# Tuning an antibody against an HPt domain-containing protein

Our starting design is an antibody Fv that sits across a mostly helical patch of an HPt domain-containing protein. Nothing here is measured: every structure and outcome is a computer prediction.

Target sequence: MLNWQQLQDQLPLLDNEQLSKMSQELGEPVLLRLLAVFLNDGQTQGQVLAQAYSAKDYVQMARSCHSLTAACGSYGAVRCQFLSEKLEQSAKQLDEALINQQFTAWQMALSETLALVKERLHQANS

Starting design: VH: QVQLVESGGGVVQPGRSLRLSCAASGFTVSSYNMHWVRQTPDRGLEWVAIIVQGSRMTFYADSVKGRFTISRDNYKNTLYLQMNSLRAEDTAVYFCAREGQTEDDDVGIDYWGQGTLVTVSS VL: DIQMTQSPSTLSASVGDRVTITCRASQSVYNFYAWYQQKPGKAPKLLIYKASTLHTGVPSRFSGSGSGTEFTLTISGLQPDDFVTYYCLQLLMPQTFGQGTKVEIK

A model of the two together, with the target as the first chain:
Amino acid sequence: MLNWQQLQDQLPLLDNEQLSKMSQELGEPVLLRLLAVFLNDGQTQGQVLAQAYSAKDYVQMARSCHSLTAACGSYGAVRCQFLSEKLEQSAKQLDEALINQQFTAWQMALSETLALVKERLHQANS
Amino acid sequence: QVQLVESGGGVVQPGRSLRLSCAASGFTVSSYNMHWVRQTPDRGLEWVAIIVQGSRMTFYADSVKGRFTISRDNYKNTLYLQMNSLRAEDTAVYFCAREGQTEDDDVGIDYWGQGTLVTVSS
Amino acid sequence: DIQMTQSPSTLSASVGDRVTITCRASQSVYNFYAWYQQKPGKAPKLLIYKASTLHTGVPSRFSGSGSGTEFTLTISGLQPDDFVTYYCLQLLMPQTFGQGTKVEIK
């Protein structure tokens, strides 16, 4: 049986099939604009969640994770989506040890995901 | 020659509805992202809505969401804006606009109609 | 919504002057922004897109530059036809215009 850490390692940062389908439906220019919105929202929510984590405000953490789960799912950010779901559960259960581990994994996954989104925006602009 | 001609503007009371039309020629409406943009002397330009090429995906400014509907008729090559529950602040010149299309660039809006005036007053 | 704050609202200048108009976005819009020129009674005309790319047929005296939240339109050597109104537009969803800058002859 795989634990949550092993499961998240098997998930890609971005679901390229989902993004390709969105590009075909919307056109690449519209998709890029929506990804830029996601990049801004991810950076903002990342800061809000980090502040809640530092303050041990687990109610705010659960609230932020709930929103991030939806946003990540919309753009195929499947690893961040999974981790946000897990971190929401741990925050609601007040499992501080699990919260600490999952927040660290979440922070890395978000940073790497947003870097990939940013790279896609830069390549389109070159 | 690309041309966009708006029509359907006029004077209407608050709470009423109005439908604007934009007849397009020189290109196929469904092949381009199409927009409505409005303008007043005191507030300047305000983006209203987009309908995405080749799909039914639409987005709206918060000020009109739930009241306005952008649509197109591909047979008539015409873009529409259905405006319901009109308010005084909806008084503006309404422009139909086409988003530019290049293989490698996000050009934004590059072609505009001449506009049609909507006045919402008692 | 991303707010676009454009300054100045009005700018007085002479033919031949170099002028700069600034837009500031409340969040990064990356390079998804454009500049428009509008003559009285006419529809807007695209000048600059993708931060610094001149639209076809726009004179080289127009140039754009900027970072993710601060953008400038520069007109080097103002001509009589340039004493009109200018708008910035950010292209993220929903899109928003700046308030406009009227360039007036001194």

Numbering runs sequentially along each chain, not by an antibody scheme. Antibody residues are labelled heavy or light; all others belong to the target.

At the centre is target R33, which forms salt bridges with heavy E99 and D106 while light F32, L91 and L92 press against it. On one side, heavy V52, M57 and F59 and light M93 cover a hydrophobic patch of target L26, V30 and L34. On the other, the first light-chain loop reaches target N40, L121 and N125.

Each step mutates the template, meaning the best design so far.

## Step 1

Q: Are light L91F and L92K predicted to improve on the template?

A: No, they are a large step backward.

In the template, both leucines rest against target R33, and light L92 also meets target A36 and V37. The variant cannot be placed reliably. A lysine beside an arginine may be repelled, and the phenylalanine may crowd the site.

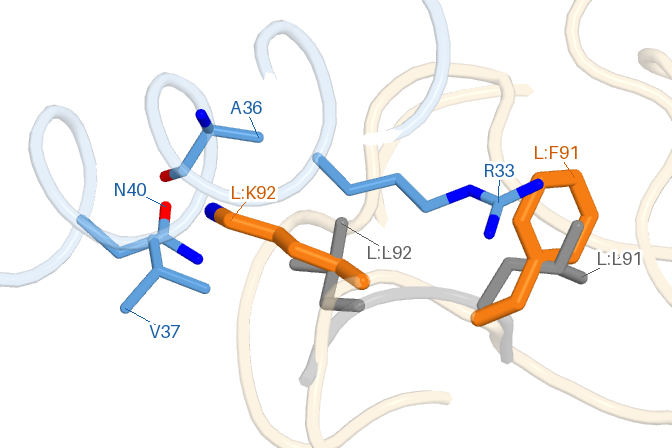
Light L91F and L92K overlaid on the template's pose near target R33, A36 and V37, with old side chains gray, new ones orange and target residues blue. Each close-up shows one of several predicted models, with close polar atoms joined by dashes; the description keeps to bonds found in a majority of the models.

## Step 2

Q: Can I make heavy S55N, heavy F59G and light L92N without losing binding?

A: No, predicted binding drops sharply.

No dependable pose emerges. Heavy S55 only grazes target E25, but heavy F59 covers target L34, and light L92 lies against the same helix. Swapping those two hydrophobic side chains for glycine and a polar amide probably strips away useful packing.

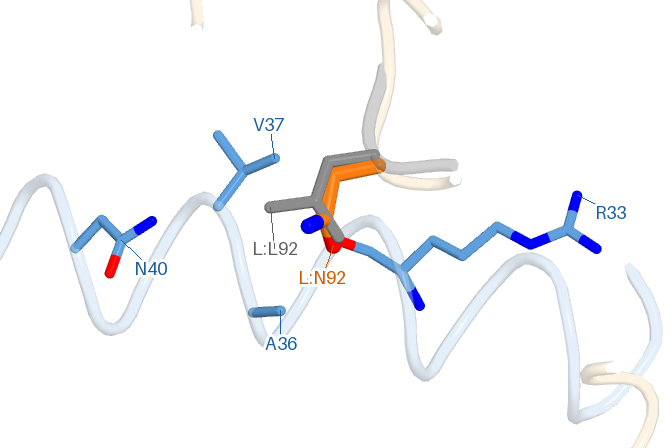
Light L92N overlaid on the template's pose, with target R33, A36, V37 and N40.

## Step 3

Q: How do heavy V107I and light M93L affect recognition of the target?

A: Predicted recognition improves.

Heavy 107 makes no lasting contact either way. Light M93 rests on target L34, whereas its replacement only brushes target V30, L34 and V37, so the contacts don't explain the gain. Both mutations join the template.

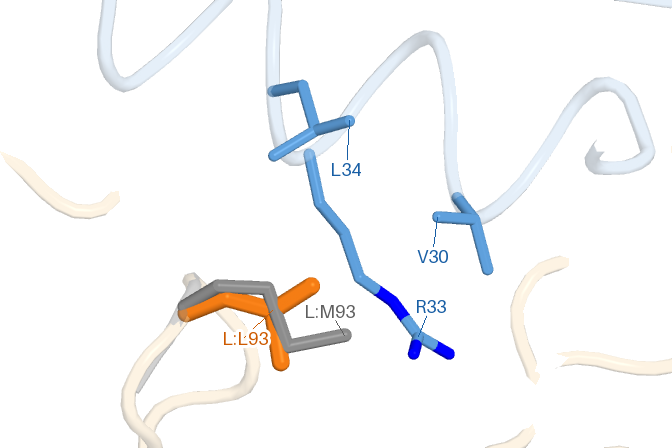
Light M93L beside target V30, R33 and L34.

## Step 4

Q: Do light S28T and Y30R do anything to binding?

A: Yes, they are predicted to weaken it greatly.

Light Y30 lies across target A36, L39, N40 and L121 and hydrogen-bonds to N40. Light S28 also has a backbone hydrogen bond with target N40. The variant's placement is uncertain, plausibly because a flexible, charged arginine is a poor substitute for a ring on this largely nonpolar surface.

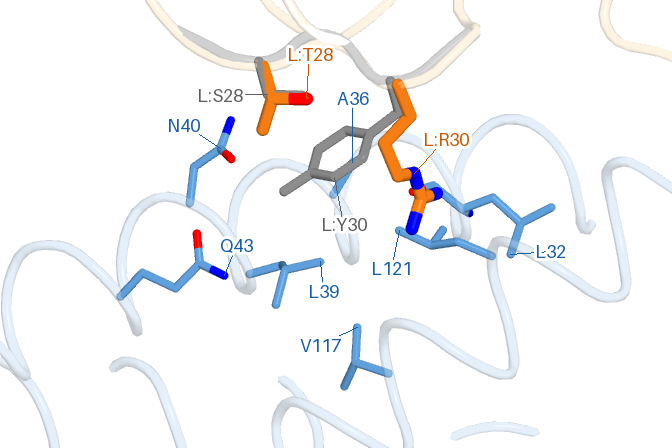
Light S28T and Y30R overlaid on the template's pose, near target A36, L39, N40 and L121.

## Step 5

Q: Heavy D105N with light F32L: better binder, worse binder or equivalent?

A: A far worse binder, by prediction.

Light F32 spans target L32, R33, A36 and L121, while leucine keeps only R33. Heavy 105 loses its faint touch on target P29. Packing also disappears between light N31 and target N125, and between light L92 and target R33. Either the lost ring or the lost charge could be responsible.

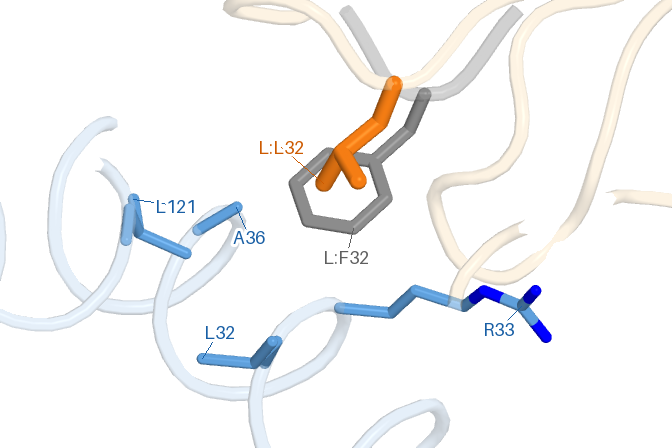
Light F32L among target L32, R33, A36 and L121.

## Step 6

Q: Are heavy G54A, heavy M57I and light L92D an upgrade?

A: No, they are a major predicted downgrade.

Heavy G54 skims target E25 and heavy M57 leans on target L26, but the variant has no trustworthy pose for comparison. Aspartate at light 92 might seem a good partner for target R33, yet positive, neutral and negative polar replacements have now all appeared in losing designs. Neighbouring target A36 and V37 probably call for a hydrophobic side chain.

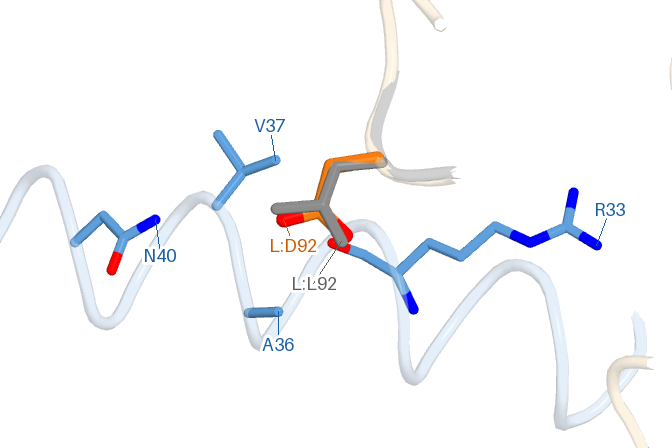
Light L92D overlaid on the template's pose, with target R33, A36, V37 and N40.

## Step 7

Q: Are heavy G54K, heavy Q101S and light Y33F expected to improve on the template?

A: Yes, they are an improvement.

Heavy 54 still just grazes target E25, and the other two positions make no consistent contact before or after. Light L93, however, now settles onto target L34. Charge attraction from the lysine or a subtle loop adjustment might help. All three mutations carry forward.

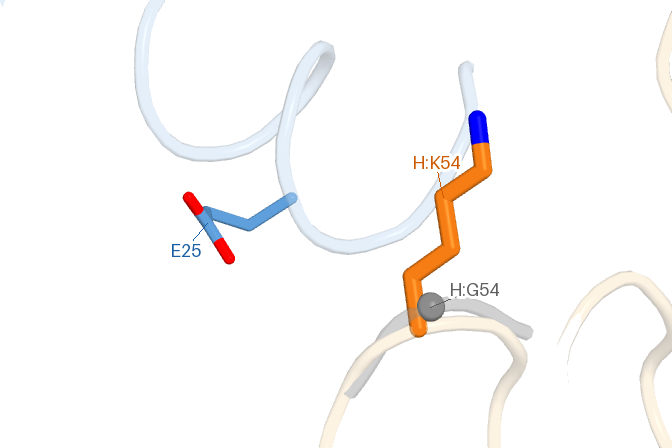
Heavy G54K near target E25.

## Step 8

Q: Can I introduce heavy D106I, light S28A and light L91R and keep binding?

A: No, binding is expected to fall steeply.

The variant finds no convincing placement. Heavy D106 touches target P29 and pairs with target R33, a salt bridge isoleucine cannot make. Light L91R adds a positive charge where leucine meets that same arginine. Both look more disruptive than the change at light 28, whose bond to target N40 involves backbone.

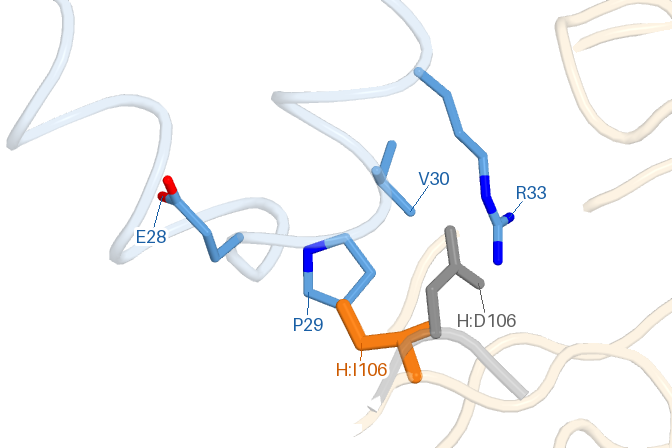
Heavy D106I overlaid on the template's pose, with target E28, P29, V30 and R33.

## Step 9

Q: What do light S28F and F32I do to recognition?

A: Predicted recognition is essentially the same, so the template stays.

Light 28 keeps its backbone hydrogen bond with target N40. Light I32 retains only target R33 among the ring's partners, and light L92 comes off that arginine. Step 5 shows similar losses with a far worse result, so these contacts alone don't explain either outcome.

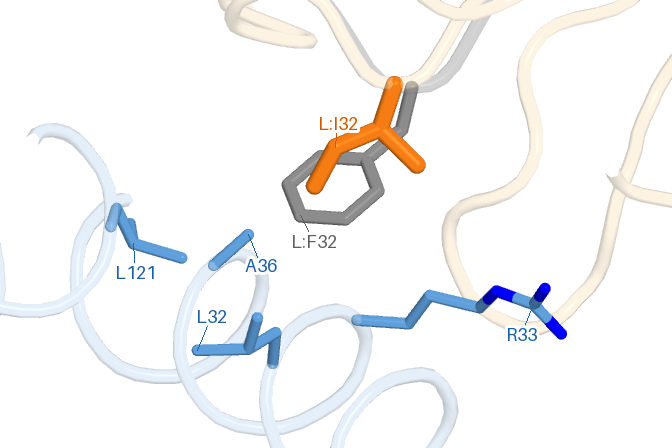
Light F32I among target L32, R33, A36 and L121.

## Step 10

Q: Do heavy N33S and light L91F change binding?

A: Yes, they weaken predicted binding.

Light F91 only skims target R33, and heavy 33 loses its slight contact with target L26 and V30. Heavy V52 leaves those two residues as heavy Q53 takes them up. Heavy M57 gains target L34, while heavy D106 slips off target P29. The new contacts apparently fail to repay the losses.

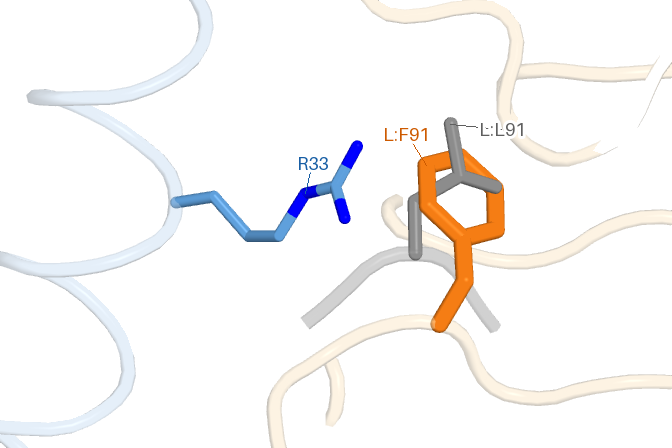
Light L91F beside target R33.

## Step 11

Q: Heavy G100S, heavy E103D and light N31Y: better, worse or equivalent?

A: A better binder, as modelled.

Light N31 reaches only target N125. Tyrosine trades the hydrogen bond there for one to the backbone of target L121 and lies against both residues. Heavy 103, previously without a stable contact, now nestles against target E28 and hydrogen-bonds to its backbone. Heavy 100 remains unengaged. Either new foothold may contribute, and all three mutations enter the template.

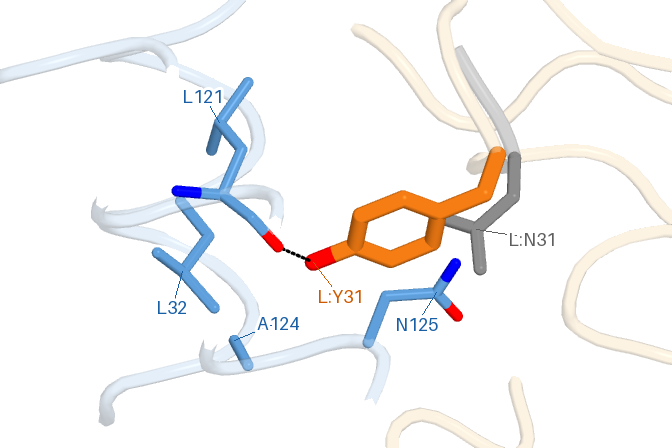
Light N31Y with target L32, L121, A124 and N125.

## Step 12

Q: Are heavy S55N, heavy D106E and light K50I an upgrade?

A: No, the prediction is a downgrade.

Heavy E106 keeps the aspartate's contacts, and light 50 stays marginal. Heavy N55 gains a hydrogen bond to the backbone of target E25, and heavy K54 meets target G27. But heavy D103 releases target E28, and heavy S101 loses a hydrogen bond it makes to target R33 in the current template. The longer glutamate may nudge that loop out of position.

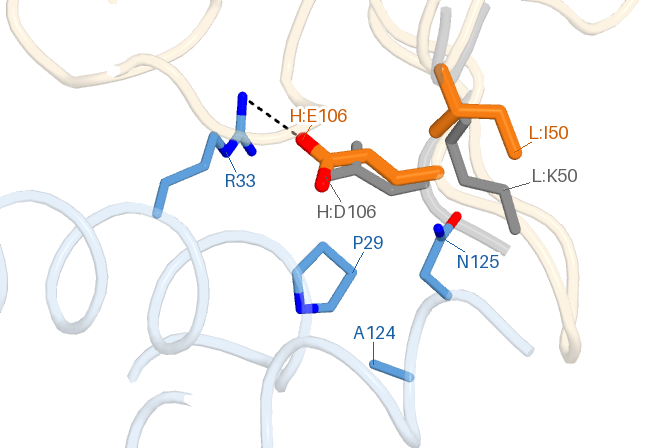
Heavy D106E and light K50I with target P29, R33, A124 and N125.

## Step 13

Q: Are light Y30R, Y31N and Q95L predicted to be an improvement?

A: No, they are a big setback.

Light R30 keeps only target L121, light N31 scarcely reaches target N125, and light 95 loses its glancing contact with target R33. Heavy S101 and D103 also lose their hydrogen bonds to the target. Removing both tyrosines is the likeliest cause.

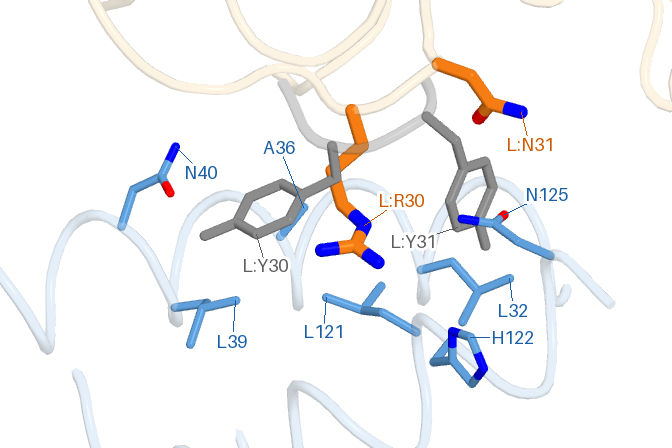
Light Y30R and Y31N near target A36, L39, N40, L121 and N125.

## Step 14

Q: Can I make heavy N33L, heavy D103N and light L93F without losing binding?

A: Yes, binding is predicted to hold steady.

Heavy L33 sits more firmly on target V30, and light F93 extends from target L34 to V30 and R33. Heavy N103 preserves the contacts with target E28, suggesting they need no charge. Light K50 gains target N125, but heavy S101 loses its bond to target R33 and heavy D106 leaves target P29. Gains and losses seem to cancel, and the template is unchanged.

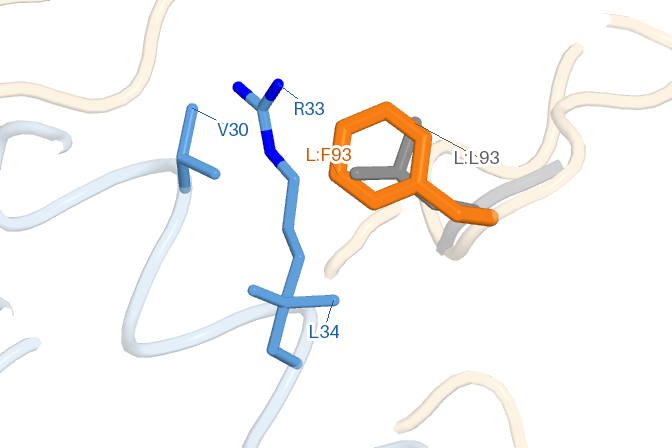
Light L93F beside target V30, R33 and L34.

## Step 15

Q: How does recognition respond to heavy D103Y, light Y30S and light Y31N?

A: It suffers badly in the prediction.

Heavy Y103 gives up target E28 and merely brushes target P29. Of the two light tyrosines' contacts, only a faint touch between light S30 and target N125 remains. The pose shifts, and heavy V52 and S101 lose packing too, perhaps because footholds on both chains go at once.

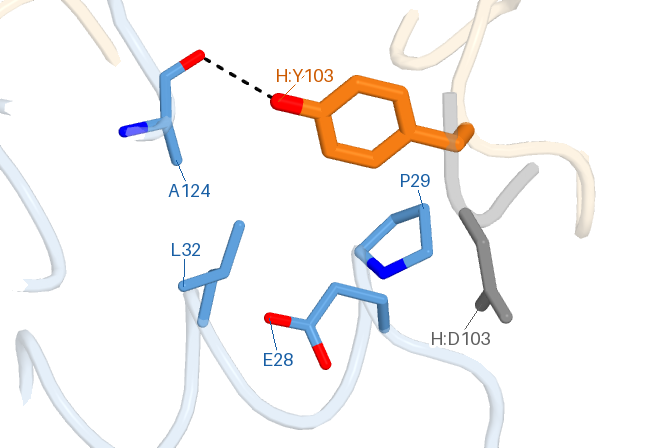
Heavy D103Y with target E28, P29, L32 and A124, the template overlaid on the variant's pose.

## Step 16

Q: Do light S28M, Y30H and Y31L have any effect on binding?

A: Yes, computed binding is much weaker.

The backbone hydrogen bond at light 28 survives. However, light H30 holds only target L121, light L31 holds only target N125, and light L91 comes away from target R33. The smaller side chains seem unable to match tyrosine's combination of reach, surface and hydrogen bonding.

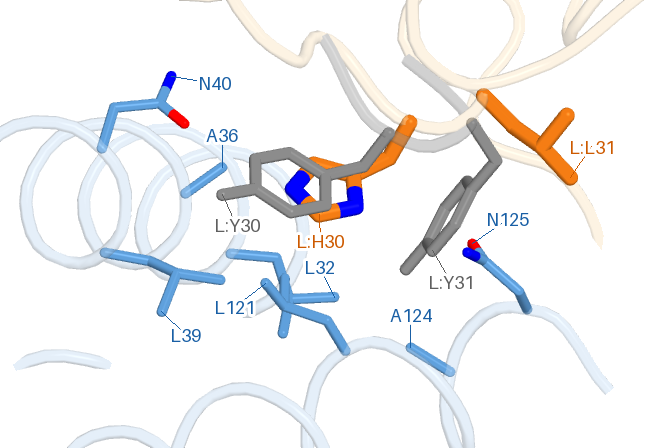
Light Y30H and Y31L near target A36, L39, N40, L121 and N125.

## What this target wants

The best design comes from step 11. It carries heavy G54K, G100S, Q101S, E103D and V107I with light N31Y, Y33F and M93L. Its interface is confidently modelled, and it is predicted to be far better than the start.

Final design: VH: QVQLVESGGGVVQPGRSLRLSCAASGFTVSSYNMHWVRQTPDRGLEWVAIIVQKSRMTFYADSVKGRFTISRDNYKNTLYLQMNSLRAEDTAVYFCARESSTDDDDIGIDYWGQGTLVTVSS VL: DIQMTQSPSTLSASVGDRVTITCRASQSVYYFFAWYQQKPGKAPKLLIYKASTLHTGVPSRFSGSGSGTEFTLTISGLQPDDFVTYYCLQLLLPQTFGQGTKVEIK

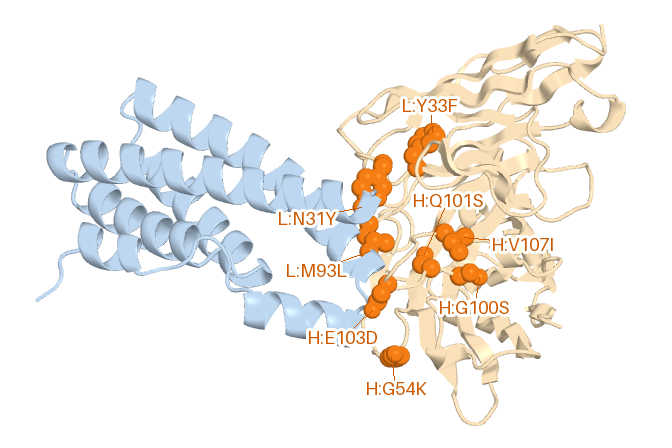
The final complex, with the target pale blue, the antibody pale orange and side chains that differ from the start as orange spheres.

Every step combines mutations, so lessons about single positions are inferences. The predictions favor surrounding target R33 with acids at heavy 99 and 106, a small hydrogen-bonding serine at heavy 101, and leucines at light 91 and 92. They also favor tyrosines at light 30 and 31 for the surface around target N40 and L121, and a short polar residue at heavy 103 for the backbone of target E28.

Hydrophobic side chains at heavy 52, 57 and 59 and light 93 cover target L26, V30 and L34. Phenylalanine gives the broadest contact at light 32, though isoleucine is tolerated in one combination.

The predictions argue against polar or charged residues at light 92, larger ones at light 91, replacing heavy D106, and, most consistently, giving up light Y30.